Q: The target is a DUF6894 family protein from Mesorhizobium, possibly a single domain of it: MPRFFFDLADDGEIHPDTEGVDLPTLESVENEATRALLEIVKDQKSHGFREVAFRVRDQASQLFVVKVTFELSREVRDG

The starting antibody Fv, numbered sequentially along each chain, is: VH: EVQLVQSGAEVKKPGESLKISCKGSGYRFTHSIIGWVRQMPGKGLEWMGVIFPQISDTRYSPSFQGQVTISADKSISTAYLQWSSLKASDTAMYYCARRNILPGSDGTIDGMDVWGKGTTVTVSS VL: QSVLTQPPSASGTPGQRVTISCSGSSSKFEDEEVYWYQQLPGTAPKLFIYRDNNRPSGVPDRFSGSKSGTSASLAISGLRSEDEADYYCAASAGFLSPTVFGTGTKVTVL

The predicted pose of the binder on its target:
């Protein structure tokens, strides 16, 4: 089985995946990265902005990036 | 082999501090969270809280917020549960368990799929 | 509202089907996923069912889970003496969200 590495970016801080995981297909990699990322952001506790991404690579090259951006923008009222 | 190895049994007196450990091996520490579960003698399972060690994101059950500290050192694949001042009511079995965020080559499953054997904590005068 | 109620006990003779209920007291339960754990005497819990109705590798297919509305259940068909244990349901909305364990059910094989 091919081995894939899931580097995590959290508001720009990169956390490399040095171990990786063996998965059977590229589609399963995309699905699992997407699912995992959505689960991570479900418990969002940050204030008004957060950006979390998986940067997925194999041993040779970067394959894709899955990114979620949460932003809470308040409309300014006269005050 | 995927394992969570917990530190040994503890016998303590009220007011003492304690830090117990849970070391993961044979799996991808950055692909999981570690949860802590209390089981008082003859009672059921109680979720205490979790940590995602990759980003040091920690969450507590309301019943345990402020009562314990959950932490991790990802460089040695170890999670910790800590009391600053033990009470007799802290006498219990304490389990750690992992929950994978990403699948592994072993057919990864959701839920707390690997558990430590537990650390018995006895607090008595 | 964060209470999952289970019957305190259930029993059957070898070969029978035993069903254990797990009831949530809040509407949040409908949006949560249910997990089942077996705890043999003197041992750590073991995951038997995840995401309502899935079995991990190594769990016999005579164990099945289901969820409908505010209730979930674990069924054990073909009851065997080794199934005598405590069984806990659990519910969670996400990886970092609180997990709520049920009150537990002791299964006795007569």
């Amino acid at each position: 089985m091919p081995r894939f590495f899931f580097d995590l970016a959290d508001d720009g801080e990169i956390h490399p995946d040095t171990e990786g995981v063996d998965l059977p297909t590229l589609e399963s990699v995309e699905n699992e990265a997407t699912r995992a990322l959505l689960e991570i952001v479900k418990d969002q506790k940050s204030h008004g902005f957060r950006e979390v991404a998986f940067r997925v690579r194999d041993q040779a090259s970067q394959l894709f990036v899955v990114k979620v951006t949460f932003e809470l923008s308040r409309e300014v009222r006269d005050g | 082999e995927v394992q969570l190895v917990q530190s040994g049994a503890e016998v303590k007196k009220p007011g003492e501090s304690l830090k117990i450990s849970c070391k993961g091996s044979g799996y991808r520490f950055t692909h999981s969270i570690i949860g802590w579960v209390r089981q008082m003698p003859g009672k059921g399972l109680e979720w205490m809280g979790v940590i995602f060690p990759q980003i040091s994101d920690t969450r507590y059950s309301p019943s345990f917020q402020g009562q314990v500290t959950i932490s991790a050192d990802k460089s040695i694949s170890t999670a910790y549960l800590q009391w600053s001042s033990l009470k007799a009511s802290d006498t219990a079995m304490y389990y750690c368990a992992r929950r994978n965020i990403l699948p592994g080559s072993d057919g990864t499953i959701d839920g707390m799929d690997v558990w430590g054997k537990g650390t018995t904590v006895t607090v008595s005068s | 509202q964060s209470v999952l109620t289970q019957p305190p006990s259930a029993s059957g003779t070898p070969g029978q089907r035993v069903t254990i209920s797990c009831s949530g007291s809040s509407s949040k339960f409908e949006d949560e996923e249910v997990y089942w754990y077996q705890q043999l005497p003197g041992t750590a819990p073991k995951l038997f069912i995840y995401r309502d109705n899935n079995r991990p590798s190594g769990v016999p297919d005579r164990f099945s889970g289901s969820k409908s509305g505010t209730s979930a259940s674990l069924a054990i068909s073909g009851l065997r003496s080794e199934d005598e244990a405590d069984y806990y349901c659990a519910a969670s909305a996400g990886f970092l969200s609180p997990t709520v364990f049920g009150t537990g059910t002791k299964v006795t094989v007569l």

A: All structures and outcomes here are computed predictions rather than measurements.

Q: With H: and L: marking the antibody's heavy and light chains, and target residues unprefixed, would I regret ordering H:D57F with H:P103L?

A: Probably; predicted binding gets far worse. In the starting design, H:Asp57 in CDR-H2 grazes Arg50, and H:Pro103 in CDR-H3 rests against Leu23 and Glu32. The variant has no reliable pose, so contacts cannot show which mutation is responsible. The starting design remains the current lead.

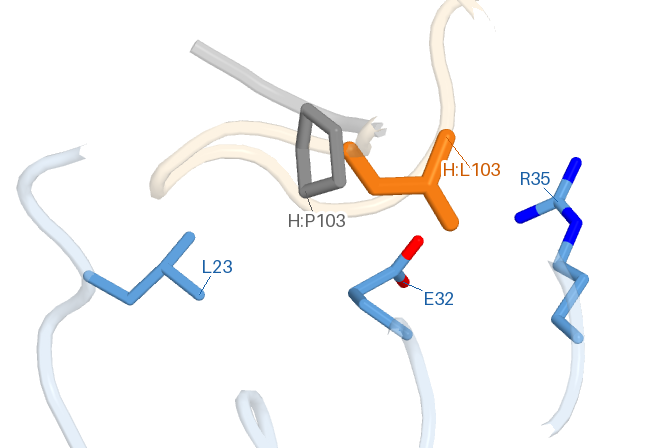
H:P103L is overlaid on the earlier pose near Leu23, Glu32 and Arg35, with the old side chain gray, the new one orange and target residues blue. These views use one predicted model apiece and draw its polar contacts as dashes; the discussion ignores those that don't recur across predictions.

Q: Does H:L102G with H:G104A represent an improvement in binding?

A: No, a predicted regression, and the pair is dropped. H:Leu102 lies against Phe6 and Phe54, while H:Gly104 only brushes Val21 and Asp22. The variant's placement is uncertain, but removing a hydrophobic side chain from two aromatic rings is a plausible cost.

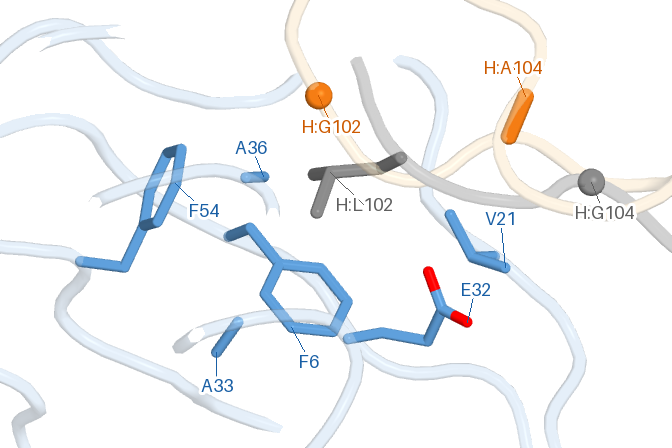
H:L102G and H:G104A are shown with Phe6, Val21, Ala36 and Phe54.

Q: Judge H:Q54R with H:P103F: does binding drop?

A: No, it climbs sharply in the prediction, making this the current lead. In CDR-H2, H:Arg54 keeps the glutamine's packing on Leu8 and His15 and its hydrogen bonds with His15, and adds one to Phe6's backbone. Arginine's long reach and multiple donors suit exposed backbone carbonyls. H:Phe103 gives up Leu23 but lies against helix residues Glu32 and Arg35, its backbone hydrogen-bonding to Glu32. Either mutation could drive the gain.

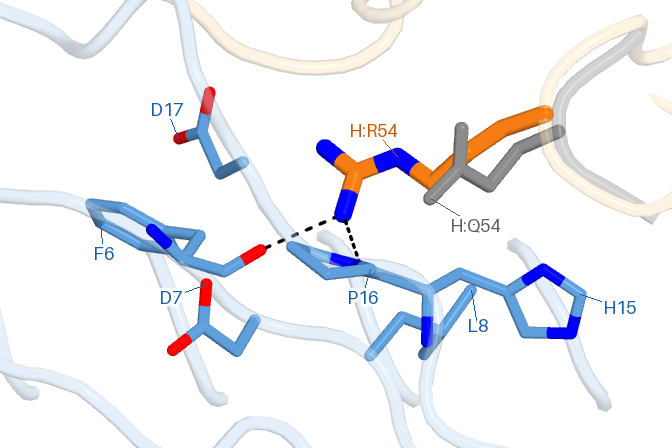
H:Q54R is shown with Phe6, Leu8 and His15.

Q: Does H:R28S with L:F95A weaken binding?

A: No, it is predicted to strengthen it, and the pair joins the current lead. In CDR-H1, H:Ser28 touches Glu19 just as the arginine does. In CDR-L3, the phenylalanine's packing on Glu39 gives way to a hydrogen bond from L:Ala95's backbone, perhaps because a smaller residue lets the loop settle against the helix. Elsewhere, H:Ile55 gains Asp10, while H:Thr30 loses its bonds to Glu19.

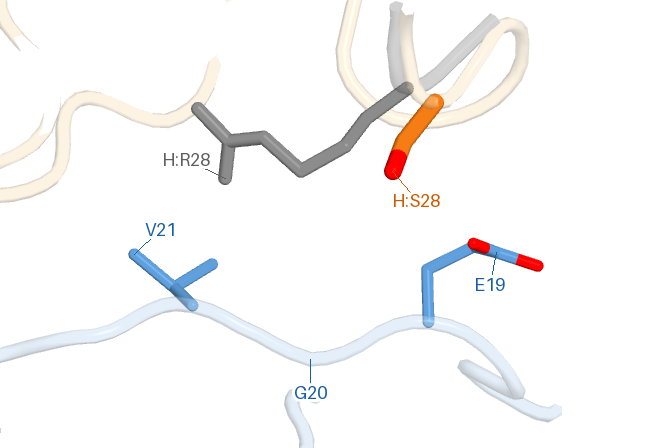
H:R28S is shown with Glu19, Gly20 and Val21.

Q: What is your best estimate of whether H:R54Y with L:S97W strengthens, weakens or preserves binding?

A: Weakens it greatly, by this estimate, so the current lead stands. H:Tyr54 still touches Leu8 and His15 but loses the arginine's hydrogen bonds to Phe6 and His15. In CDR-L3, L:Trp97 leans on Lys42 and Asp43 without the serine's hydrogen bond to Asp43. Added bulk seems a poor substitute for these polar contacts.

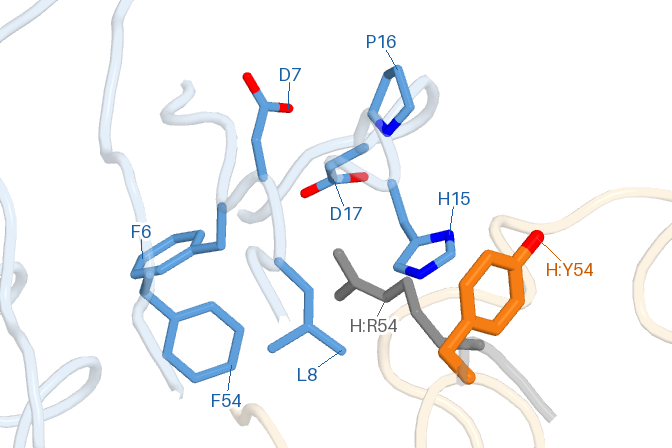
H:R54Y is shown with Phe6, Leu8 and His15.

Q: What is the expected binding outcome of H:D57Q with H:G104Y?

A: Probably diminished binding, and neither is kept. In the current lead, H:Asp57 forms a salt bridge with Arg50, which neutral glutamine reduces to a hydrogen bond. H:Tyr104 packs against Val21, where glycine hardly makes contact. The lost charge pairing may outweigh that gain, or the loop may prefer glycine.

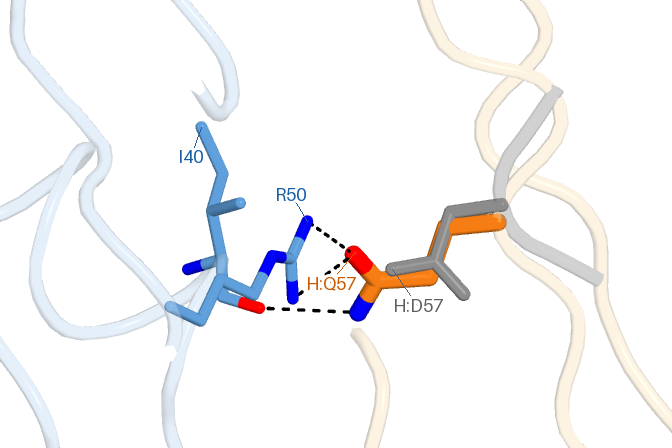
H:D57Q is shown with Ile40 and Arg50.

Q: Is L:G94S with L:P98N something I'd regret ordering?

A: No, it improves predicted binding and becomes the current lead. Both sit in CDR-L3. Where glycine only skims Glu39, L:Ser94 hydrogen-bonds to its backbone and nestles against Glu39 and Lys42. L:Asn98 has no lasting contact, and the proline only grazes Asp43. The serine offers the more visible explanation, though replacing proline could also help the loop adjust.

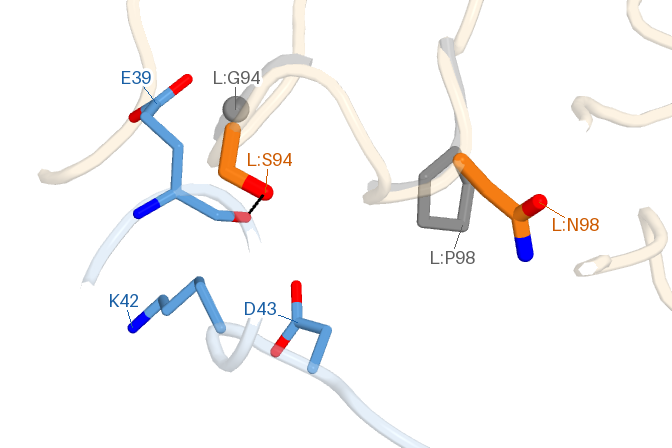
L:G94S and L:P98N are shown with Glu39, Lys42 and Asp43.

Q: Does the variant with H:I55L and H:S105T bind better?

A: No; predicted binding is about the same, so the current lead stays. In CDR-H2, H:Leu55 covers Leu8, Asp10 and His15 as isoleucine does. In CDR-H3, H:Thr105 keeps the serine's contact with Met1 and hydrogen bonds to Asp22's backbone, adding Leu23 and Pro24 without evident benefit. Both mutations conserve the original chemistry.

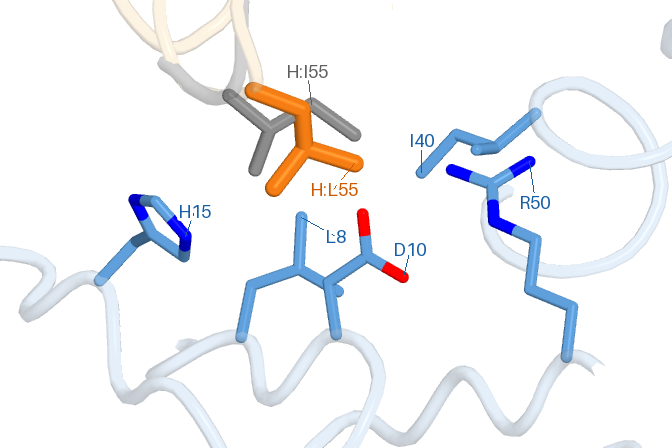
H:I55L is shown with Leu8, Asp10 and His15.

Q: Judge H:R59D with H:L102V: does binding drop?

A: Yes, it drops in the model, and the pair is set aside. In CDR-H2, H:Arg59 hydrogen-bonds to the backbones of Ile40, Lys42 and Asp43 and touches Gln44, despite sitting near the like-charged Arg50. Aspartate, short and unable to donate those bonds, holds no steady contact. H:Val102 keeps the leucine's contacts with Phe6 and Val21, so losing the arginine looks the likelier cause.

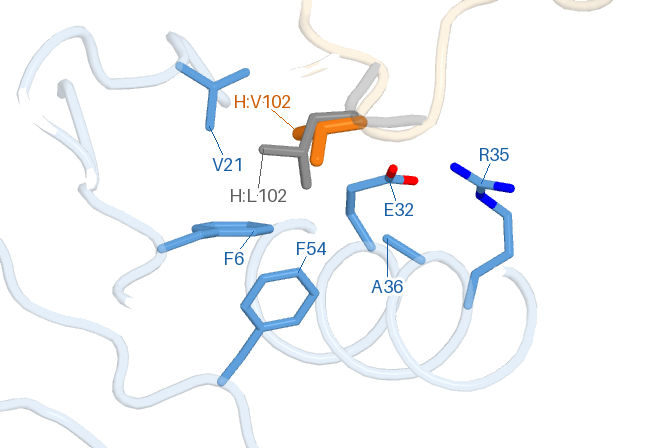
H:L102V is shown with Phe6, Val21 and Phe54.

Q: Does L:S94V with L:L96I weaken binding?

A: Yes, it is predicted to, and neither is carried forward. L:Val94 still meets Glu39 and Lys42 but has no hydroxyl to bond with Glu39's backbone. L:Ile96 loses the leucine's hold on Ile40 and merely brushes Glu39. The H:Asp57 salt bridge also disappears, suggesting that the disturbance spreads beyond CDR-L3.

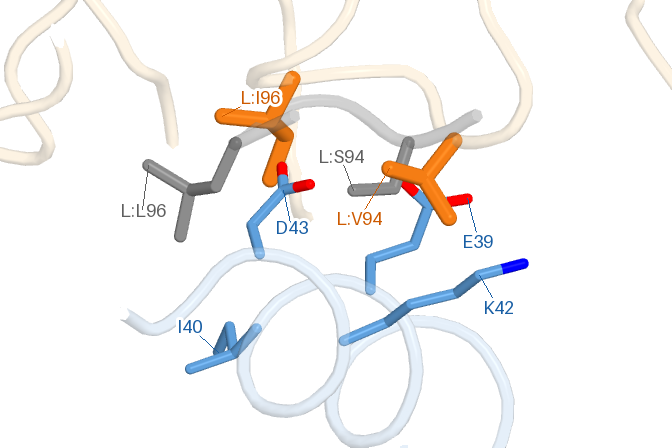
L:S94V and L:L96I are shown with Glu39, Ile40 and Lys42.

Q: Would you estimate that H:I55S with H:R59M strengthens, weakens or preserves binding?

A: Weakens it substantially, by this estimate, leaving the current lead in place. H:Ser55 gives up the isoleucine's packing on Leu8, Asp10 and His15 and barely reaches Gln44. H:Met59 has length but no side-chain donors, and makes no stable contact. The pose shifts and H:His31 loses its bond to Asp17, plausibly because two CDR-H2 anchors go at once.

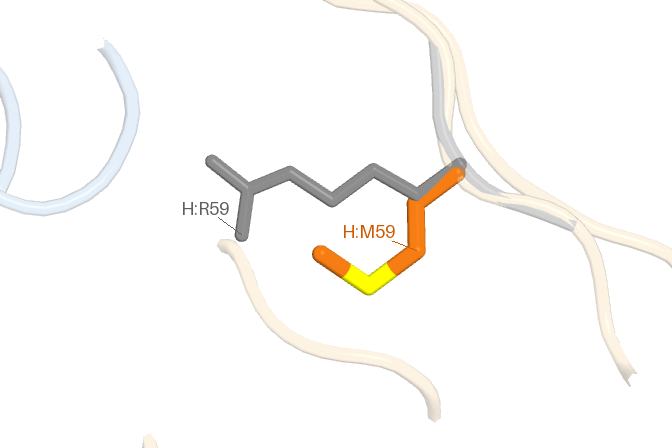
H:R59M is shown with the old binder overlaid on the new pose, with no target residue near enough to draw.

Q: What is the expected outcome of H:H31F with L:S97G?

A: Probably much diminished binding, so both are discarded. In CDR-H1, H:His31 hydrogen-bonds to Asp17 and touches Gly20; phenylalanine lies against Phe6 and Asp17 but cannot make that bond. L:Gly97 loses the serine's bond to Asp43, and nearby L:Ser94 loses its own to Glu39. Both target aspartates appear to prefer a polar partner.

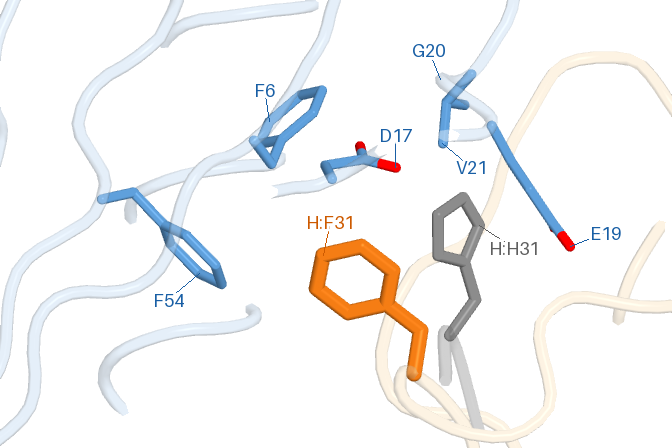
H:H31F is shown with Phe6, Asp17 and Gly20.

Q: Would I regret ordering H:H31F with H:R54L?

A: Probably; predicted binding gets worse, and the current lead holds. H:Phe31 reaches Phe6, Asp17 and Phe54, again without the histidine's hydrogen bond. H:Leu54 retains the packing on Leu8 and His15 and its own backbone bond to His15, but lacks the arginine's side-chain bonds. Hydrophobic contact apparently fails to repay those losses.

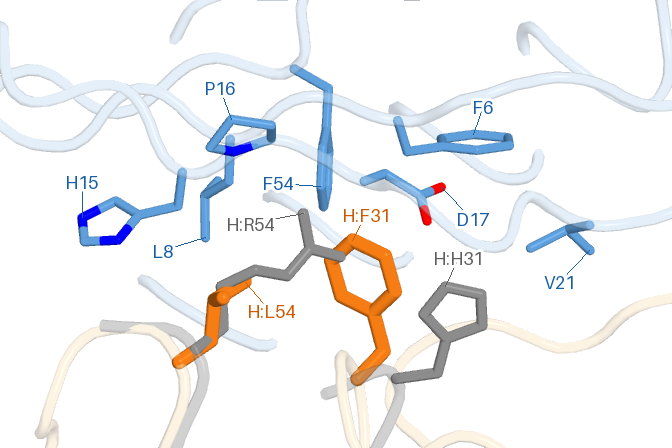
H:R54L and H:H31F are shown with Phe6, Leu8, His15, Asp17 and Phe54.

Q: Does H:D57I with H:F103S represent an improvement?

A: No, a large predicted regression, and it is not kept. H:Ile57 loses the salt bridge and scarcely contacts Gln44 or Arg50. H:Ser103 preserves the backbone bond to Glu32 but loses the ring's packing on Arg35. Each mutation removes a natural partner for a target arginine, so both may contribute.

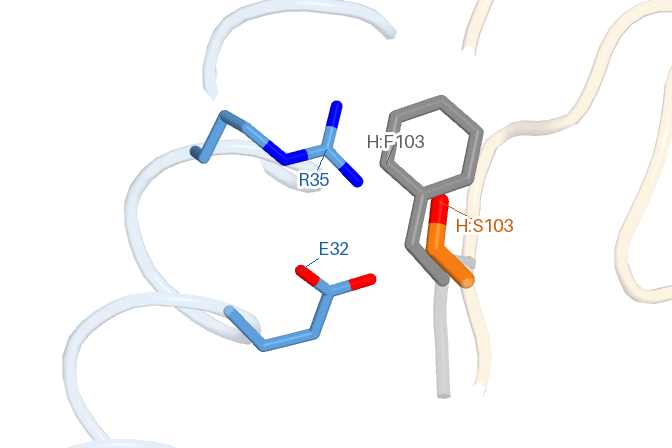
H:F103S is shown with Glu32 and Arg35.

Q: Judge H:R54D with H:I101A: does binding drop?

A: Yes, it drops steeply in the prediction, and the current lead is unchanged. The variant has no trustworthy pose, so any explanation is tentative. Aspartate cannot donate H:Arg54's side-chain bonds to the backbones of Phe6 and His15, and it brings negative charge to an acidic region. In CDR-H3, H:Ile101 bonds to Arg35 through its backbone and rests on Ala36, where alanine would offer less surface.

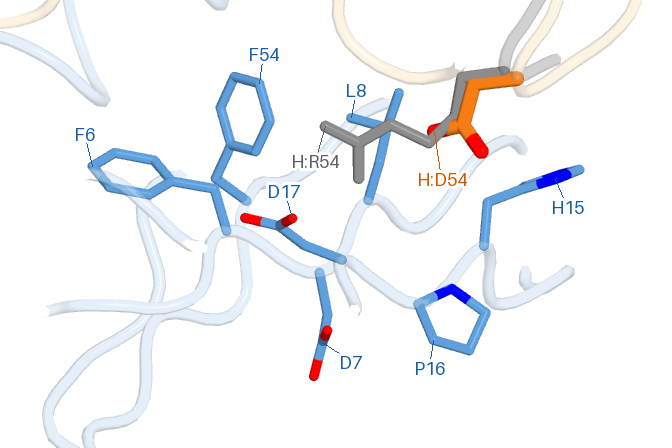
H:R54D is overlaid on the earlier pose near Phe6, Asp7, His15 and Asp17.

Q: Which design comes out best overall?

A: The current lead is predicted to bind far better than the start, with a confidently modelled interface. It carries H:Q54R, H:P103F, H:R28S, L:F95A, L:G94S and L:P98N: VH: EVQLVQSGAEVKKPGESLKISCKGSGYSFTHSIIGWVRQMPGKGLEWMGVIFPRISDTRYSPSFQGQVTISADKSISTAYLQWSSLKASDTAMYYCARRNILFGSDGTIDGMDVWGKGTTVTVSS VL: QSVLTQPPSASGTPGQRVTISCSGSSSKFEDEEVYWYQQLPGTAPKLFIYRDNNRPSGVPDRFSGSKSGTSASLAISGLRSEDEADYYCAASASALSNTVFGTGTKVTVL

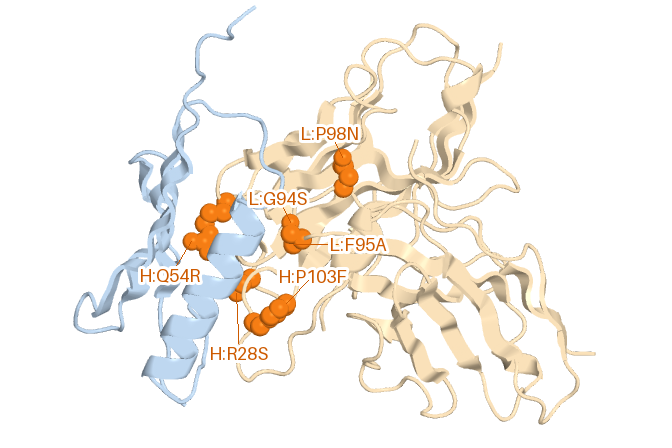
The final complex shows the target in pale blue, the binder in pale orange and the side chains that differ from the start as orange spheres.

Q: What does this target want from a binder?

A: The predictions favor hydrogen bonds to exposed target backbone, supported by well-fitted packing, though every step pairs two mutations and individual roles are inferred. Along the strands, they favor H:Arg54 for the backbones of Phe6 and His15, isoleucine or leucine at H:55 over Leu8, and H:Asp57 opposite Arg50. H:Phe52 and H:Leu102 supply hydrophobic cover for Leu8, Ile40 and Phe6.

Along the helix and the loop after it, they favor H:Phe103 against Arg35, H:Ile101 on Ala36, L:Leu96 on Ile40, H:Arg59 for the backbone around Lys42, and small L:Ser94 and L:Ala95 beside Glu39. Polar H:His31 and L:Ser97 suit Asp17 and Asp43, while serine or threonine at H:105 suits Asp22's backbone.

The predictions argue against trading these hydrogen bonds for hydrophobic bulk, removing the charge at H:57, replacing either CDR-H2 arginine with an acid, or shrinking the packing residues to glycine, alanine or serine.